# Nanobody mutants on a helical face of a bacterial death domain-containing protein

One lysine stands out on the face of the target studied here. It is a positive charge on a helical surface made up mostly of glutamines, asparagines and greasy side chains, and an aspartate in the binder sits beside it. The target is a death domain-containing protein from bacteria, and the binder is a nanobody, a single antibody domain that makes contact through three loops (CDR1, CDR2 and CDR3) and part of its framework. Structures and outcomes alike are computed: they reflect how good each interface was predicted to be, and no experiment stands behind them.

Target sequence: MPAVVVANEWVETARLFGDPENVITDALRNYSIEQCQQRINQAVAQITGYKQQYHCDYKHFHRAIQIDESFLTQIEAQNPLWEEDTMEWEYWLEEQQVWLNRLGDILRR

Starting binder sequence: QVQLVETGGGLVQPGGSLRLSCTASGFTFSDYAMTWYRQAPGKQRELVAVINDDGDTTNYTDSVRGRFTISRDNTKNMVYLQMNSLKPEDTAVYYCNVLDGKSWGQGTQVTVSS

Co-folded model of the target and the binder:
């Protein structure tokens, strides 16, 4: 496995707080958890925006545009970019799930 | 204003069980993944379990996997943590929150001791 070189001053800094290997590992784990959380929250913000714009969650939206002609007519009149929004909404739902899964992997380490 | 109220903690013997509850308000609860964190004396708060917005995806730290179960009820704005096979190392104050939330409740104390 490739190794990553950590500068000696960071090893000595870690030693202030305990065994350096444990301190560095815990710090990286915590940083990684925080990064996952931030990306999940970014996705949630986008998804919430679409829920407010379209007044429903994606499951209902996706079904309604396929089977409810009056809903689709209203959407086309009020939201001319709805097809682009659908693709972006799907992207953020997928992004949220990807980062939840990555968070789960990190939590098991 | 985000508010989180944790309940259900207590003193229990090793091998025992507890069920924690969290009531959330001040935000659209069903839009957010929810978490349980814990903090033992002198230690940093650590993430224990996470559940996504509709409850379909759950994740746990390795130390609690198989013993703890996170769940939620979006109609009541509640998240739960069922804690089975409790060990002394599970002793901590337990907190619920949204992922990376900035507002914290008082937490609920769980003490596992013979």
């Amino acid at each position: 496995m490739p190794a990553v070189v950590v500068a000696n001053e960071w090893v000595e800094t870690a030693r202030l707080f305990g065994d350096p290997e444990n301190v560095i590992t815990d710090a990286l784990r915590n940083y990684s958890i925080e990064q996952c959380q931030q990306r999940i929250n970014q996705a949630v913000a986008q998804i919430t925006g679409y829920k407010q714009q379209y007044h429903c969650d994606y499951k209902h939206f996706h079904r309604a545009i396929q089977i409810d002609e009056s809903f689709l007519t209203q959407i086309e009149a009020q939201n001319p970019l709805w097809e682009e929004d659908t693709m972006e909404w799907e992207y953020w739902l997928e992004e949220q799930q990807v980062w939840l899964n990555r968070l789960g992997d990190i939590l098991r380490r | 204003q985000v508010q989180l109220v944790e309940t259900g903690g207590g003193l229990v013997q090793p091998g025992g069980s507890l069920r924690l509850s969290c009531t959330a308000s001040g935000f659209t609860f069903s839009d957010y993944a929810m978490t349980w964190y814990r903090q033992a004396p002198g230690k940093q708060r650590e993430l224990v379990a996470v559940i996504n917005d509709d409850g379909d995806t759950t994740n746990y730290t390795d130390s609690v996997r198989g013993r703890f179960t996170i769940s939620r009820d979006n109609t009541k704005n509640m998240v739960y943590l069922q804690m089975n096979s409790l060990k002394p190392e599970d002793t901590a104050v337990y907190y619920c929150n949204v992922l990376d939330g900035k507002s914290w409740g008082q937490g609920t104390q769980v003490t596992v001791s013979s």

Residues are numbered sequentially along each chain, not by an antibody scheme. The lysine is target K51, and its partner is binder D31 in CDR1, which also hydrogen-bonded to target T48. Binder Y32 lay against target V44. In CDR2, binder N52 rested on target L100, while binder T57 and N59 hydrogen-bonded to target Q97 and the backbone of L100. In CDR3, binder L99 and D100 covered target Q37, with L99 reaching I40 as well. Each mutant below was compared with the parent, the best design up to that point.

Mutant 1. The mutation was D100L, in CDR3. The aspartate had rested against target Q37. Carrying D100L, the binder was predicted to form a weaker interaction with the target than the parent did, so the parent stayed as it was. The leucine lay against both Q37 and Q38, and elsewhere binder D53 picked up a salt bridge with K51. More contact did not mean a better prediction. One plausible reason is that a greasy side chain is a poor match for two polar glutamines.

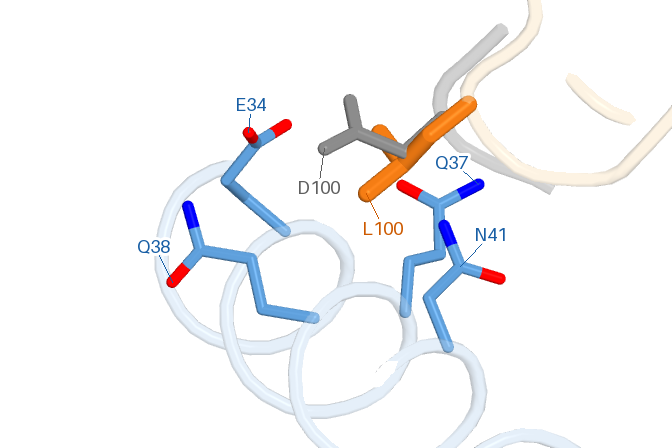
Close-up of D100L, with the old side chain in gray, the new one in orange and target residues including Q37 and Q38 in blue. These views use one predicted model apiece and draw its polar contacts as dashes; the text counts only contacts that most of the models share.

Mutant 2. The mutation was L99V, next door in CDR3. The leucine had packed against target Q37 and I40, and its backbone hydrogen-bonded to N41. With L99V made, the binder was predicted to bind the target better, and V99 was carried forward into a new parent. The valine kept its hold on Q37 and I40 but gave up the backbone hydrogen bond to N41, while binder D100 now also reached Q38. Perhaps a shorter greasy side chain was enough for I40 and left its neighbor better placed.

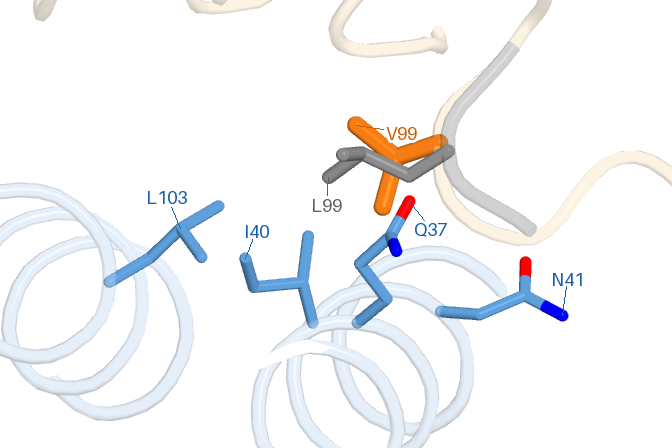
Close-up of L99V with target residues Q37, I40 and N41.

Mutant 3. The mutation was D53M, in CDR2. The aspartate had made only marginal contact with target K51 and Q96. Under D53M, the predicted affinity moved sharply downward, and the parent was kept. The methionine settled against Q96, but binder D31 lost its hydrogen bond to T48. Removing a negative charge near K51 may have contributed, though the contacts do not account for so large a drop.

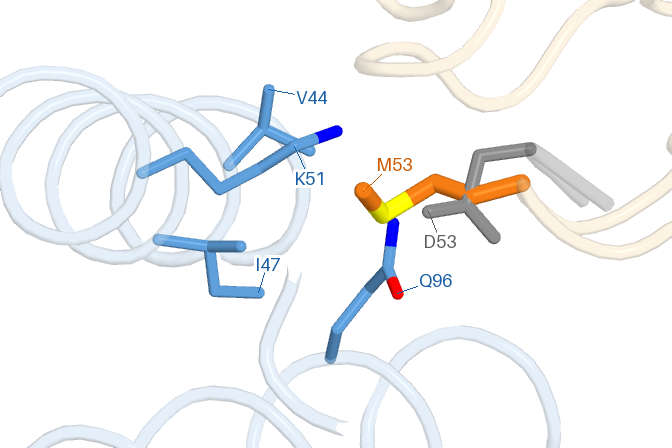
Close-up of D53M with target residues K51 and Q96.

Mutant 4. The mutation was N52L, also in CDR2. The asparagine had grazed target Q97 and L100. What happened to predicted binding with N52L was that it went down, and by a wide margin; the parent did not change. The model could not place the leucine reliably, so there are no new contacts to read. Leucine lacks the polar group that asparagine could offer near Q97, which may be part of the reason.

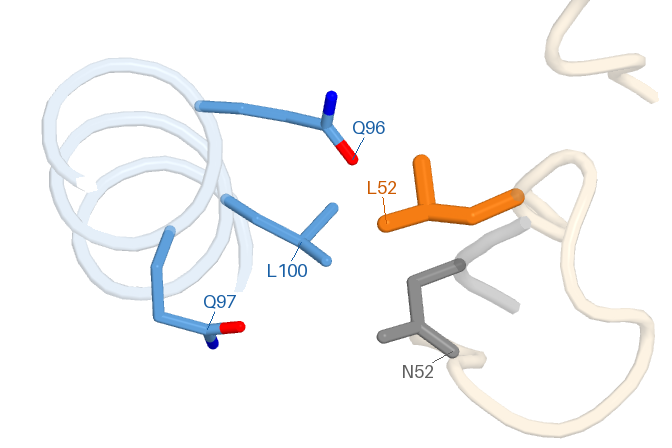
Close-up of N52L with target residues Q96, Q97 and L100.

Mutant 5. The mutation was D100Y. In this parent the aspartate's backbone hydrogen-bonded to target Q37, and the residue lay against Q37 and Q38. Carrying D100Y, the binder was predicted to interact with the target far more weakly than the parent, which remained in place. The tyrosine had no dependable position in the model. A likely reason is size: a large aromatic ring replaced a small charged side chain in a spot already in close contact.

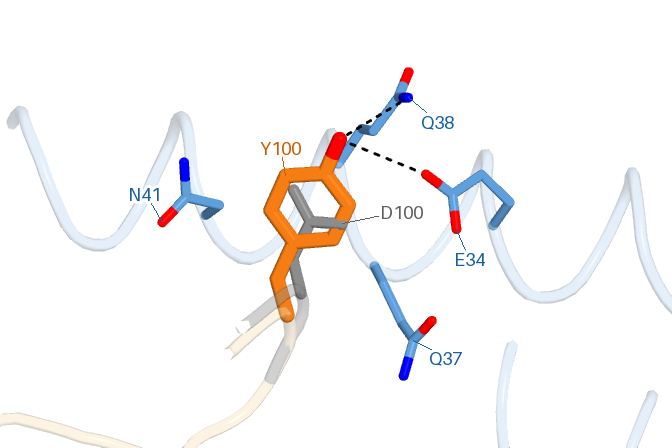
Close-up of D100Y with target residues Q37, Q38 and N41.

Mutant 6. The mutation was D100L again, this time beside V99 instead of L99. The aspartate's contacts were those just described, with Q37 and Q38. With D100L made, the binder was predicted to bind the target far worse, and the parent stood. The leucine still covered both glutamines, but the backbone hydrogen bond to Q37 was gone. Binder V99 let go of I40 while its backbone gained a hydrogen bond to N41, D31 lost its hydrogen bond to T48, and binder R65 no longer sat close to the like-charged target R108. As in mutant 1, a greasy residue facing glutamines is the simplest suspect.

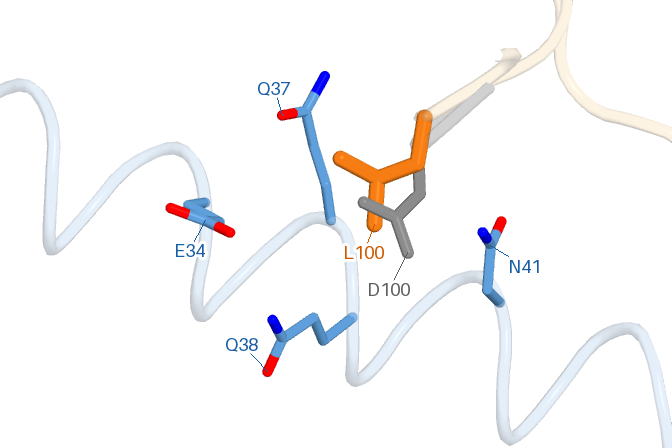
Close-up of D100L with target residues Q37, Q38 and N41.

Mutant 7. Three mutations were made together: A33V in CDR1, D53M in CDR2 and G101S in CDR3. Neither A33 nor G101 had held a steady contact with the target, and D53 had only grazed K51 and Q96. Under A33V, D53M and G101S, the predicted affinity moved upward, and all three were carried forward. V33 packed on target I40, M53 lay against V44 and I47, and S101 still had no steady contact. Binder L47, T57 and V99 gained packing on L103, L100 and N41 respectively, although D31 again lost its hydrogen bond to T48. Added greasy contact is a reasonable explanation for the group, but this mutant cannot divide the credit. D53M alone had fared badly in the earlier parent, so its effect seems to depend on its company.

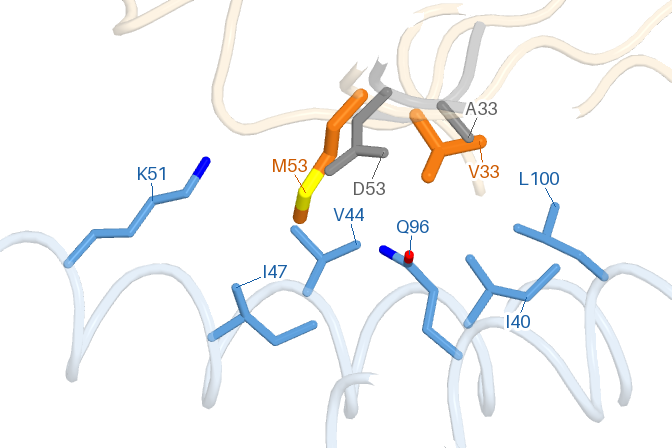
Close-up of D53M and A33V with target residues I40, V44, I47 and Q96.

Mutant 8. The mutation was V33A, which undid one of those three changes. The valine had packed on target I40. What happened to predicted binding with V33A was that it went down steeply, and V33 stayed in the parent. The alanine was not confidently placed. This comparison isolates position 33: with M53 and S101 present, the valine mattered, probably because its larger greasy side chain covers I40 in a way alanine cannot.

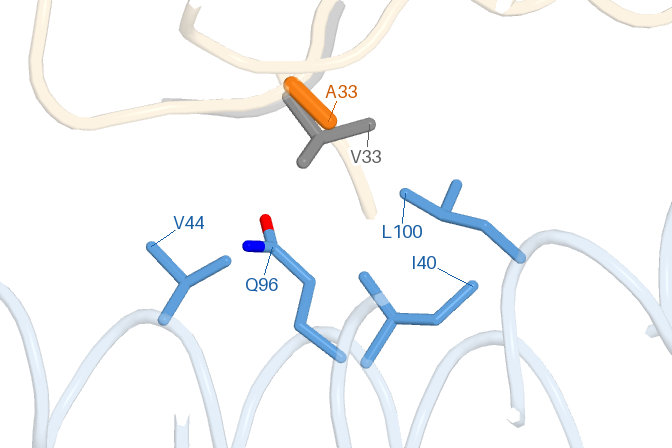
Close-up of V33A with target residues I40 and V44.

Mutant 9. The mutation was N52S, in CDR2. The asparagine had made slight contact with target Q97 and L100. Carrying N52S, the binder was predicted to form a stronger interaction with the target than the parent did, and S52 was carried forward. The serine itself only brushed Q96 and L100. The gains lay in CDR1: the backbones of binder S30 and D31 hydrogen-bonded to K51 and T48, and V33 reached V44, while Y32 lost its packing there. A small polar side chain may have let the loops settle closer, though that is an inference from changes at a distance.

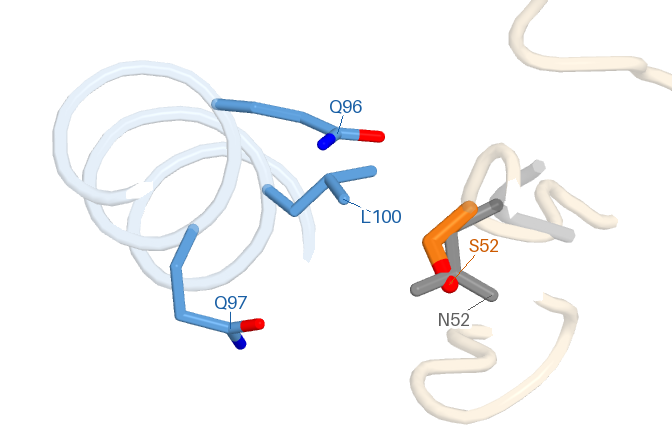
Close-up of N52S with target residues Q96, Q97 and L100.

Mutant 10. The mutation was D31I, in CDR1. The aspartate had formed a salt bridge with target K51, packed on T48 and hydrogen-bonded to T48 through its backbone. With D31I made, the binder was predicted to bind the target worse, and the parent was retained. The isoleucine kept both contacts with T48 but not the salt bridge, and binder S30 lost its backbone hydrogen bond to K51. The missing negative charge opposite a lysine is the natural explanation.

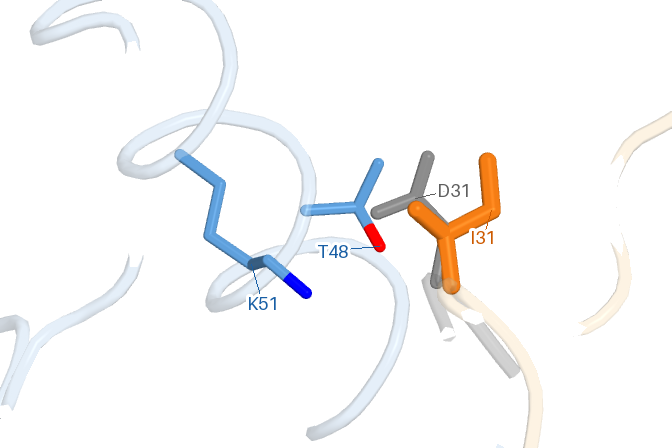
Close-up of D31I with target residues T48 and K51.

Mutant 11. The mutation was D31P, at the same position and with the same contacts at stake. Under D31P, the predicted affinity moved far downward, and the parent held. The proline merely skimmed V44, T48 and K51. Binder S30 lost its hydrogen bond to K51, V50 its packing on L100 and M53 its packing on V44. Proline, like isoleucine, has no charge to offer K51, which fits the direction of the result.

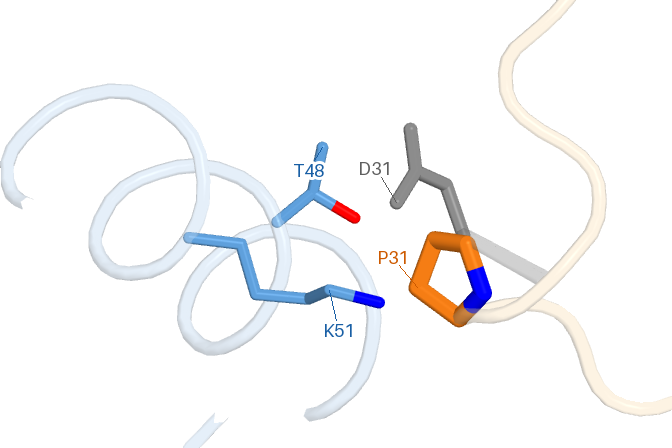
Close-up of D31P with target residues T48 and K51.

Mutant 12. Three mutations came together: D31I, S52D and M53T. D31 had its contacts with K51 and T48, S52 grazed Q96 and L100, and M53 packed on V44, I47 and Q96 with a backbone hydrogen bond to Q96. What happened to predicted binding with this trio was a large fall, and the parent was unchanged. I31 kept only its packing on T48, D52 touched L100 lightly, and T53 did little more than graze K51 and Q96. Binder V33 also came away from V44 and Q96. D31I alone had already been unfavorable; how the rest of the loss divides between S52D and M53T is unknown.

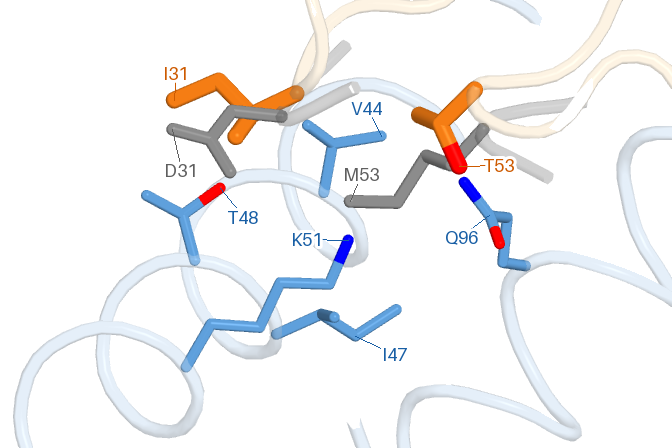
Close-up of M53T and D31I with target residues V44, I47, T48, K51 and Q96.

Mutant 13. The mutations were D31G, Y32L and D54Y. D31 held K51 and T48 as before, Y32 touched V44 lightly, and D54 had no steady contact. Carrying D31G, Y32L and D54Y, the binder was predicted to form a weaker interaction with the target than the parent did, so none was kept. G31 and L32 made only light contacts, and Y54 just reached target D57. The loss of the charge facing K51 fits the result, but the mutations were not separated.

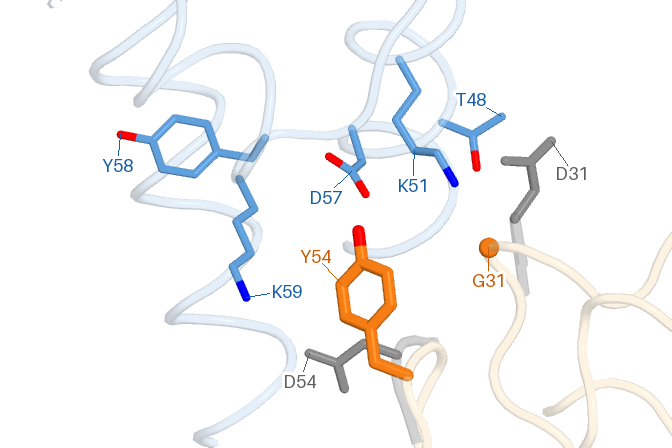
Close-up of D31G and D54Y with target residues T48, K51 and D57.

Mutant 14. The mutation was D56E, in CDR2. The aspartate had no steady contact with the target. With D56E made, the binder was predicted to bind the target about equally well, and the parent was left alone. The glutamate made no steady contact either, although binder T61 lost a hydrogen bond to target R29. The negative charge was preserved at a position that touches little, so a small effect is unsurprising.

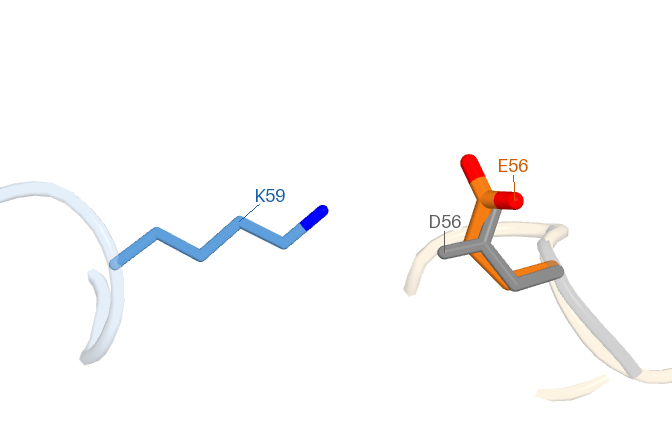
Close-up of D56E with target residue K59.

Mutant 15. The mutation was Y32W, in CDR1. The tyrosine had brushed target V44. Under Y32W, the predicted affinity hardly moved, and the parent was kept. The tryptophan touched V44 and N41, both lightly. One aromatic ring seems to have stood in for another.

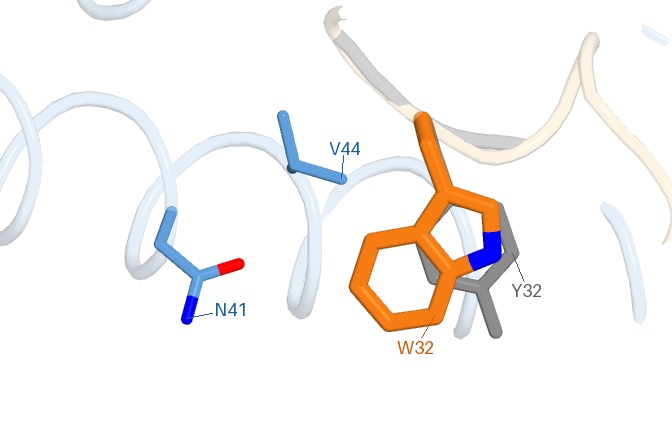
Close-up of Y32W with target residues N41 and V44.

Mutant 16. The mutation was Y32F, at the same position and with the same light touch on V44. What happened to predicted binding with Y32F was that it stayed about where it was, and the parent did not change. The phenylalanine grazed V44 just as the tyrosine had, which suggests that the tyrosine's hydroxyl group contributed little.

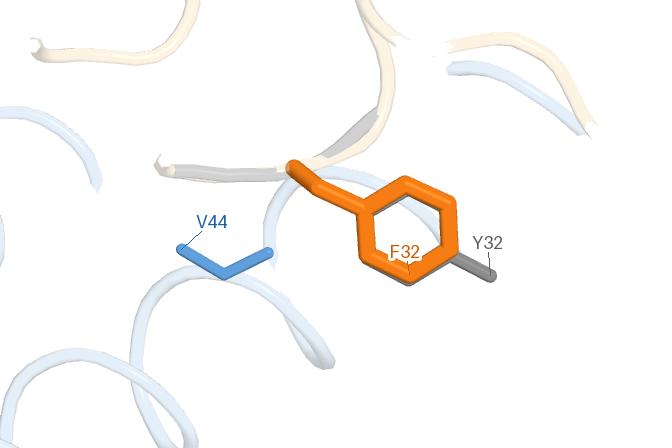
Close-up of Y32F with target residue V44.

The best design overall was therefore mutant 9, which carries A33V, N52S, D53M, L99V and G101S. It was predicted to bind far better than the starting binder.

Final binder sequence: QVQLVETGGGLVQPGGSLRLSCTASGFTFSDYVMTWYRQAPGKQRELVAVISMDGDTTNYTDSVRGRFTISRDNTKNMVYLQMNSLKPEDTAVYYCNVVDSKSWGQGTQVTVSS

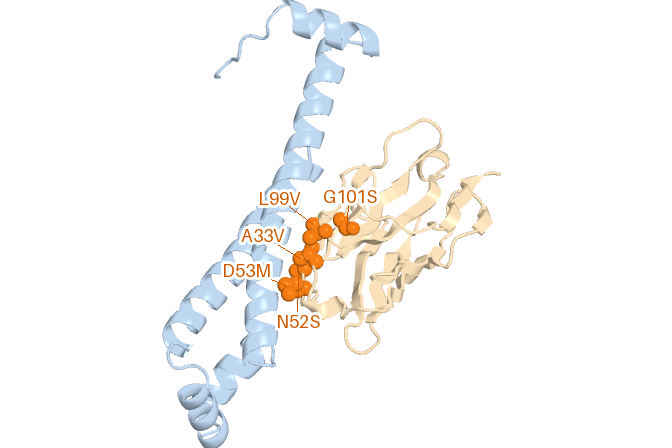
The whole final complex, with the target in pale blue, the binder in pale orange and the side chains that differ from the start shown as orange spheres.

What does this target want from a binder? The predictions favor a negative charge at binder position 31, facing target K51: isoleucine alone and proline alone both lost ground. At position 33 they favor valine over alanine, to cover I40 and V44. At position 99 they favor valine over leucine beside Q37, I40 and N41. Position 100, against Q37 and Q38, is best left as aspartate, since leucine failed in two parents and tyrosine in one. Position 52 favors a small polar residue, with serine ahead of asparagine and leucine poor; aspartate was tried only in company, so its own effect is open.

Position 53 calls for caution. Methionine packs on V44, I47 and Q96 in the final model, yet it did badly when introduced alone in an earlier parent, and it was never reverted on its own afterward. The share owed to S101, which touches nothing steadily, is also unknown. Position 32 tolerates any of the three aromatic residues tried, and position 56 accepts either acid. The predictions advise against removing the charge opposite K51, against greasy or bulky residues facing the glutamines at position 100, and against judging a mutation by the number of its contacts alone.